The starting design is an 80-residue helical minibinder set against a bacterial nucleoside diphosphate kinase regulator.

Target: MLTHESIVLTENDYSRLKHLLADLSRQAEGSQTGLETLEEILDLAHVVRPEKVPANTVTMNSRVLFEDVRSGEKGTVTIAYPAEADVSTRRISILSPVGAALIGEAQGAEVELPVPHGQTRRIRIVDVLYQPEAEGDFEL

Starting design: DFLFKKAYKELKKIYKETLKDNPGLTKKQRKRLFIGFFYMALLLIMAADNPEASDEEIKEAFDKIIEEYEQVLKEFFAAQ

The binder's second helix supplies most of the interface. Its Phe34, Ile35, Phe38, Tyr39, Leu42, Ile45 and Met46 cover a largely nonpolar target surface that includes Phe66, Val77, Pro97, Val98 and Pro114 to Pro116, while its Asp49 forms a salt bridge with target Arg90. The first helix lays Phe4, Lys5 and Tyr8 along the target loop carrying Val87 and Ser88, and the third reaches target Pro116 and His117.

All structures and effects on binding described here are computed, with none measured. Each step alters the template, the best design up to that point.

## Step 1: D1W and I35W

D1W with I35W is far inferior by the score, and no reliable complex emerges. Binder Asp1 has no lasting target contact, whereas Ile35 rests against target Pro114. Tryptophan may be too bulky there, but the two changes cannot be separated.

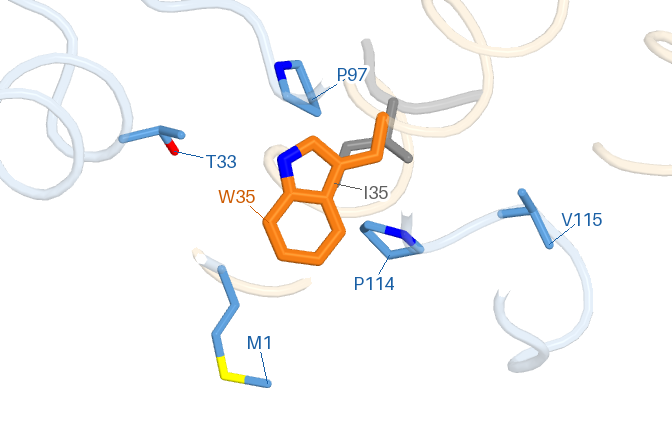
I35W near target Pro97, Pro114 and Val115, with the old side chain gray, the new one orange and target residues blue. Only one of the repeated predictions is pictured each time, with dashes for its possible hydrogen bonds; the text counts only contacts that most of the models share.

## Step 2: I35V

I35V is predicted to bind better and becomes the template. Valine keeps the contact with target Pro114 using one carbon fewer. A compact branched side chain seems sufficient here, though the unchanged contact does not explain the gain.

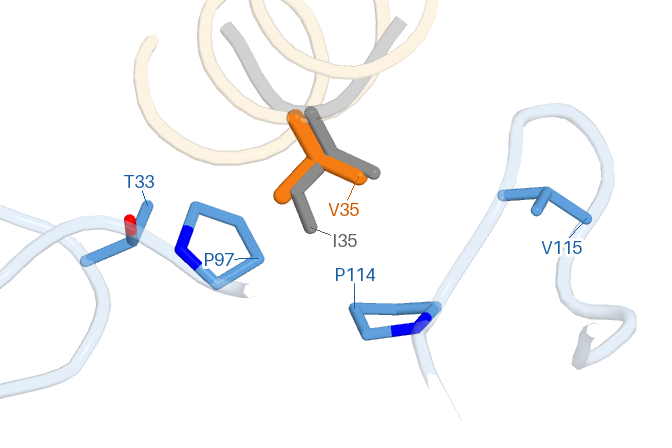
I35V beside target Pro97, Pro114 and Val115.

## Step 3: F38S

F38S is expected to reduce affinity sharply. The binder's phenyl ring spans target Ile92, Ser96, Pro97 and Val98, while serine reaches only Pro97. In this template, nothing appears to make up for the lost nonpolar cover.

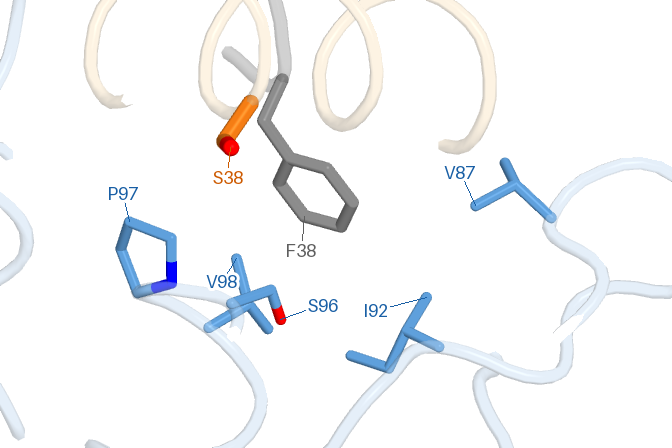
F38S with target Ile92, Ser96, Pro97 and Val98.

## Step 4: Y8P

Y8P is predicted to bind much worse, and its placement on the target is uncertain. Binder Tyr8 lies against target Val87 and Ser88. Proline removes the ring and a backbone hydrogen-bond donor, probably disturbing the first helix as well.

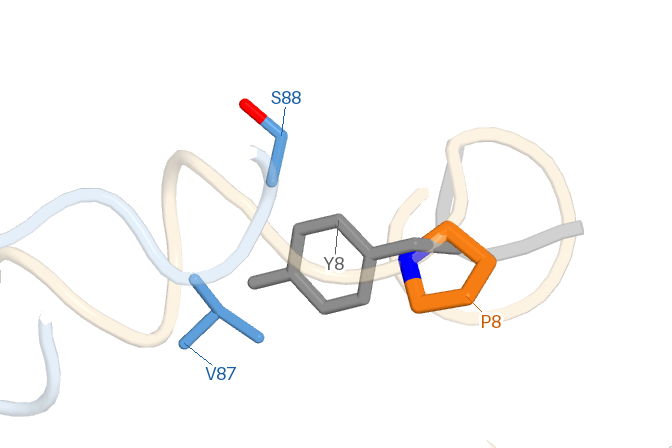
Y8P near target Val87 and Ser88, with the variant overlaid on the earlier design's pose.

## Step 5: F4L

F4L is inferior by the score. Leucine retains target Ser88 and Arg90 but no longer reaches Val87. Elsewhere, binder Ala41 and Ile45 meet Val87, Phe34 gains target Ser96, and Tyr8 loses Ser88. The interface seems to resettle around the smaller side chain, here at a net cost.

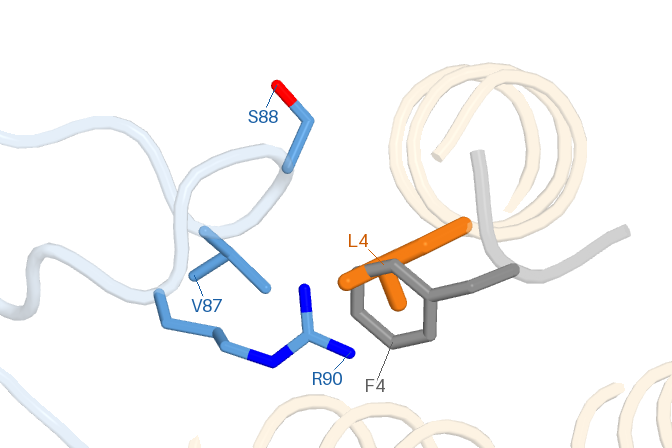
F4L beside target Val87, Ser88 and Arg90.

## Step 6: F2E

F2E is expected to hurt. Neither residue makes a persistent contact with the target, so the interface offers no explanation. An effect on the binder's own fold is possible.

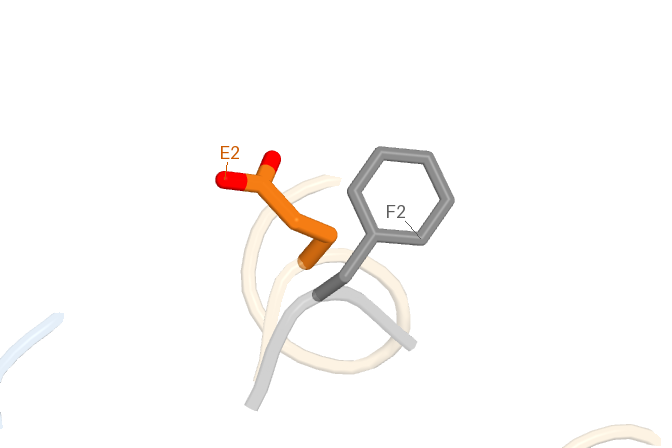
F2E, with no target residue near enough to be drawn.

## Step 7: Y8H and Y39G

Together, Y8H and Y39G are expected to reduce affinity greatly, leaving no dependable binding arrangement. Binder Tyr39 lies along target Val115, Pro116 and Arg121 and hydrogen-bonds to that arginine. Glycine can do neither job and favors helices poorly. Histidine also puts a more polar ring where Tyr8 meets target Val87, so either change could contribute.

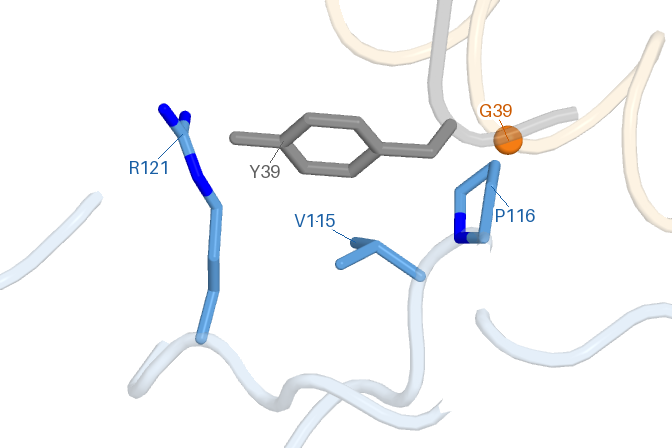
Y39G with target Val115, Pro116 and Arg121.

## Step 8: K27A and F38M

K27A with F38M is far inferior by the score, and the complex cannot be modelled with confidence. Binder Lys27 only grazes target Gly30, while Phe38 covers the patch around target Pro97 and Val98. Flexible methionine may replace that ring poorly, although neither change is tested alone.

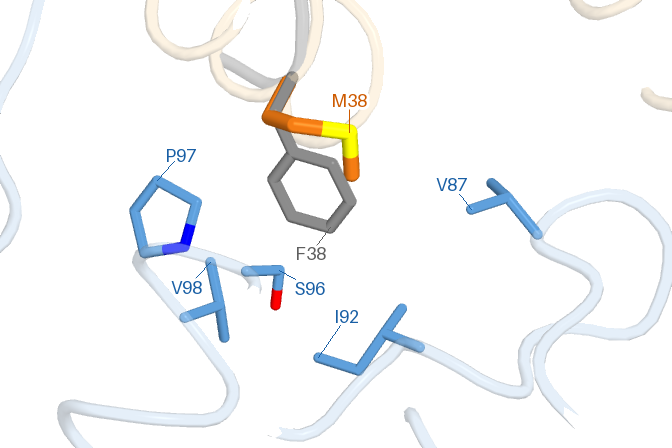
F38M near target Ile92, Pro97 and Val98, with the variant superimposed on the earlier design's pose.

## Step 9: L42D

L42D is predicted to bind far worse, with no trustworthy placement on the target. Binder Leu42 sits against target Phe66 and Val98. Aspartate would shed water there without gaining a compensating charge, a likely reason for the loss.

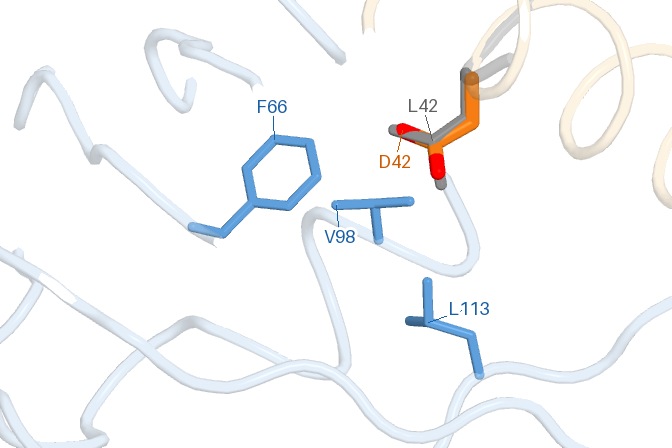
L42D near target Phe66, Val98 and Leu113, with the variant placed in the earlier design's pose.

## Step 10: K5S and V35M

The combination of K5S and V35M is expected to hurt. Serine only brushes target Ser88, which the longer lysine lies against. Methionine keeps target Pro114 and adds Pro97, so extra contact at one position does not ensure a better design. Which change is responsible remains open.

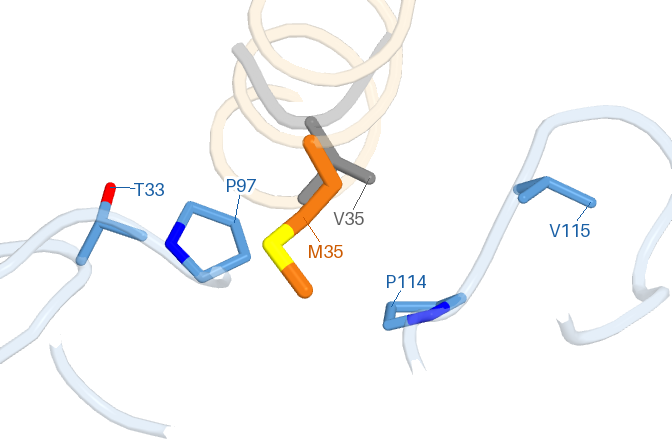
V35M beside target Pro97, Pro114 and Val115.

## Step 11: F34Y and F38S

F34Y with F38S is expected to enhance affinity, and both enter the template. Binder Tyr34 keeps the contact with target Thr33 but trades Pro97 for Ser96, while Ser38 again touches only Pro97.

Since F38S alone fares badly on the same template in step 3, F34Y accounts for the reversal. Perhaps the smaller neighbor leaves room for tyrosine to settle against target Ser96, where its hydroxyl suits the polar backbone. Whether tyrosine would help alongside Phe38 is untested.

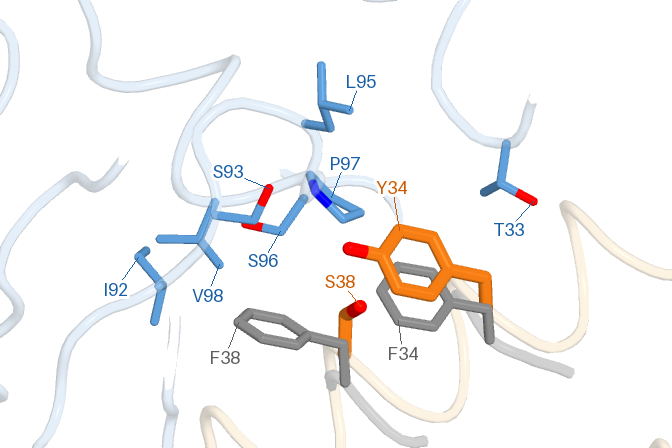
F34Y and F38S with target Thr33, Ser96, Pro97 and Val98.

## Step 12: F4Y and K27F

F4Y with K27F is predicted to bind much worse, and no convincing complex forms. Binder Phe4 meets target Val87, Ser88 and Arg90, where an added hydroxyl might fit poorly. Lys27 has no stable target contact, so phenylalanine there may simply expose a nonpolar ring. Their separate effects are unknown.

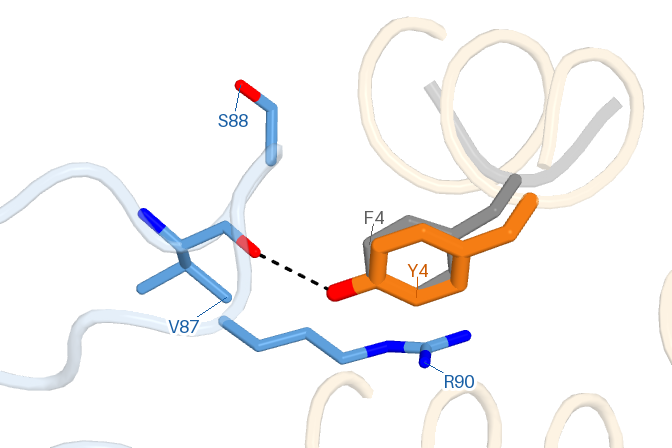
F4Y beside target Val87, Ser88 and Arg90.

## Step 13: K5P and Y8F

K5P with Y8F is inferior by the score. Proline still touches target Ser88, while phenylalanine retains Val87 but loses Ser88. Either strain from proline in the first helix or the missing tyrosine hydroxyl could be responsible.

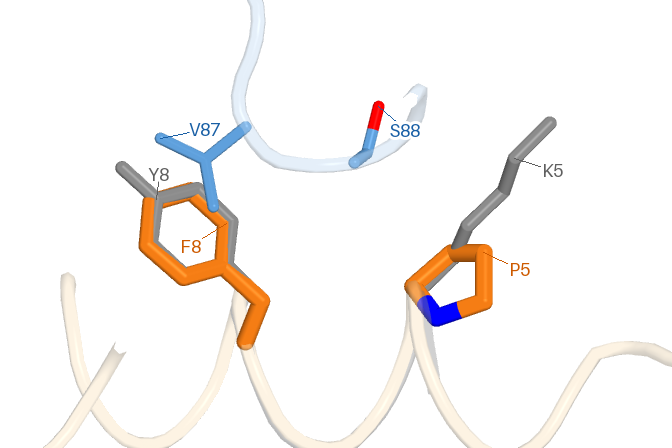
K5P and Y8F with target Val87 and Ser88.

## Step 14: D1W and K5S

D1W with K5S is expected to hurt considerably. Tryptophan gives up Asp1's faint contact with target Arg90, and serine scarcely reaches target Ser88. Binder Tyr8 also loses Ser88 and Met46 loses target Lys74, although Tyr34 gains a hydrogen bond to the Ser96 backbone. A looser hold on the Ser88 loop may contribute, but neither change is isolated.

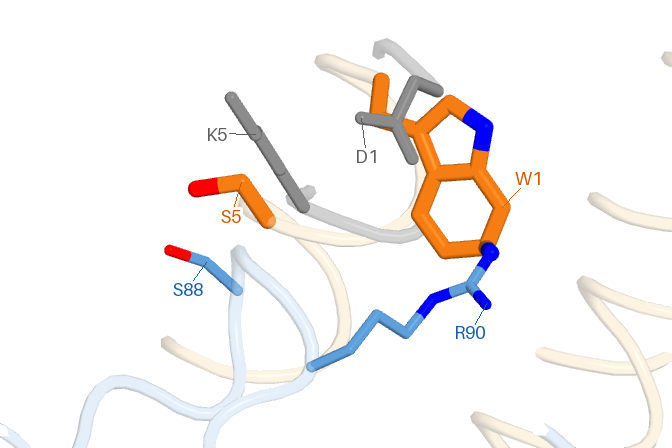
D1W and K5S near target Ser88 and Arg90.

## Step 15: A41G

A41G is predicted to bind worse. The light contact between the binder's methyl group and target Val87 disappears, and binder Tyr8 loses target Ser88. Alanine probably serves both as a small filler and as a helix stabilizer.

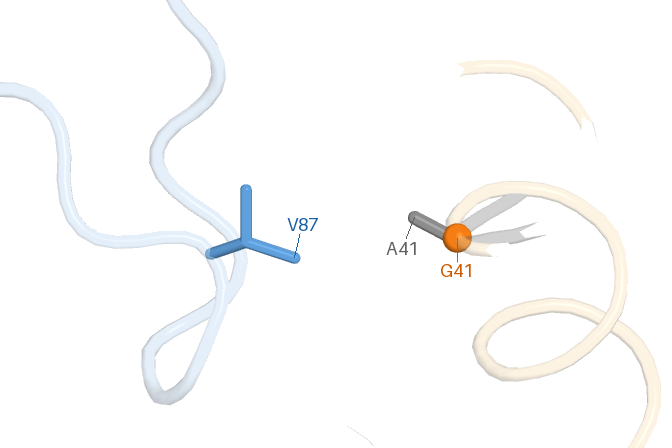
A41G beside target Val87.

## Step 16: F4L and R32Q

F4L with R32Q is superior by the score, and both are carried forward. Much as in step 5, leucine gives up target Val87, binder Ala41 and Ile45 close against it, and Tyr8 loses target Ser88. Binder position 32 makes no lasting target contact before or after.

The contacts therefore do not explain why the outcome differs from step 5. Removing the arginine's charge may matter, but so may the Tyr34 and Ser38 now in the template.

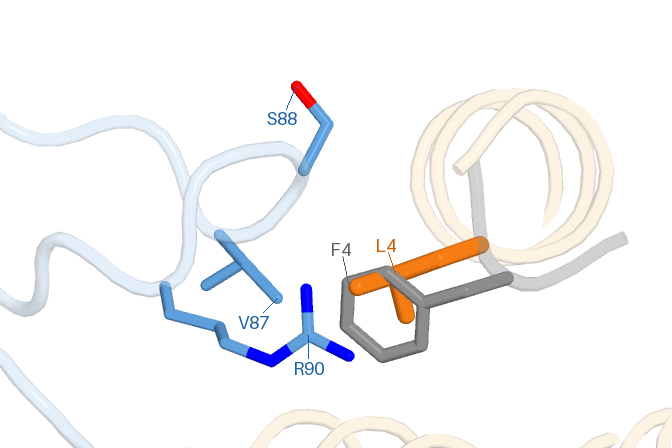
F4L with target Val87, Ser88 and Arg90.

## Step 17: K27R

K27R is about level by the score, so the template keeps lysine. A glancing contact with target Gln32 gives way to equally faint ones with target Leu35 and Glu36. Either long, positive side chain seems acceptable at this edge.

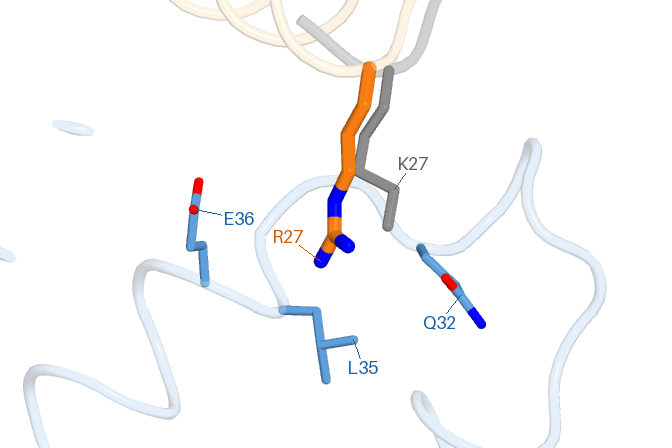
K27R near target Gln32, Leu35 and Glu36.

## Step 18: V35I

V35I is expected to leave affinity essentially unchanged, and valine stays. Isoleucine holds target Pro114 and exchanges Pro97 for Val115, while binder Leu4 loses target Arg90. Valine's advantage in step 2 thus appears to depend on the surrounding design.

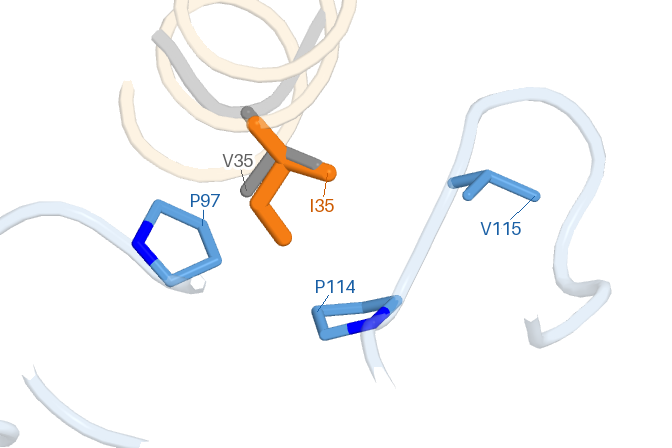
V35I beside target Pro97, Pro114 and Val115.

## Step 19: R30A and D49E

R30A with D49E is predicted to bind far worse. Glutamate preserves binder Asp49's salt bridge to target Arg90 and hydrogen bond to the Thr76 backbone, and adds another hydrogen bond to Thr76. Binder position 30 swaps a marginal contact with target Gly30 for one with Thr33, and Met46 loses target Lys74. These shifts do not account for so large a drop, and either change may be the cause.

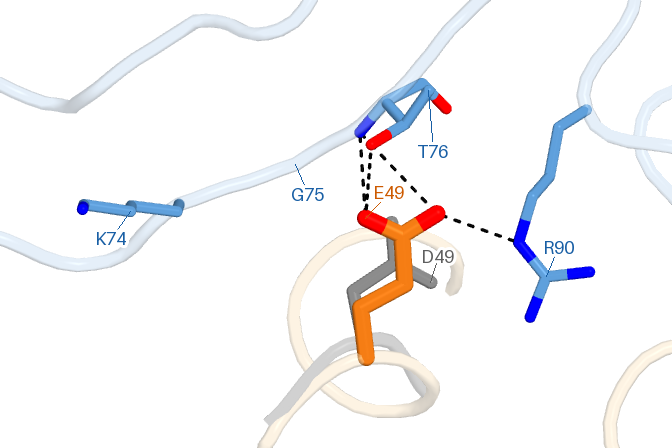
D49E with target Gly75, Thr76 and Arg90.

## The resulting design

The best design is the template from step 16, carrying F4L, R32Q, F34Y, I35V and F38S. It is predicted to bind far better than the starting design, and its interface is modelled with confidence.

Final design: DFLLKKAYKELKKIYKETLKDNPGLTKKQRKQLYVGFSYMALLLIMAADNPEASDEEIKEAFDKIIEEYEQVLKEFFAAQ

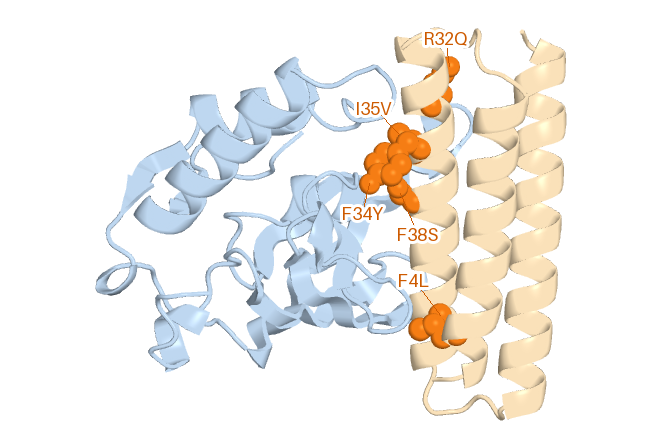
The whole final complex, with the target pale blue, the binder pale orange and side chains that differ from the start as orange spheres.

## What the target wants

The predictions favor a nonpolar face on the binder's second helix: leucine at 42 against target Phe66 and Val98, valine or isoleucine at 35 against Pro114, and alanine at 41 beside Val87. Binder Ile45 and Met46 extend this face, though neither is varied. Positions 34 and 38 are best chosen together, since serine at 38 is favored with tyrosine at 34 and strongly disfavored with phenylalanine there.

Polar contacts border this face in the modelled complex. Binder Tyr39 bonds to target Arg121, Asp49 to Arg90 and the Thr76 backbone, Lys31 to Glu36, and Glu75 to His117, although their individual worth is not established. On the first helix, the favored set for the target's Val87 to Arg90 loop is Lys5, Tyr8 and a nonpolar residue at 4, with leucine preferred only in the later template alongside Gln32.

The predictions argue against a negative charge at binder position 42, glycine at 41, glutamate at 2 and proline within the first helix. Tryptophan at 1 or 35, glycine at 39 and glutamate at 49 also merit caution, though each appears only in paired changes.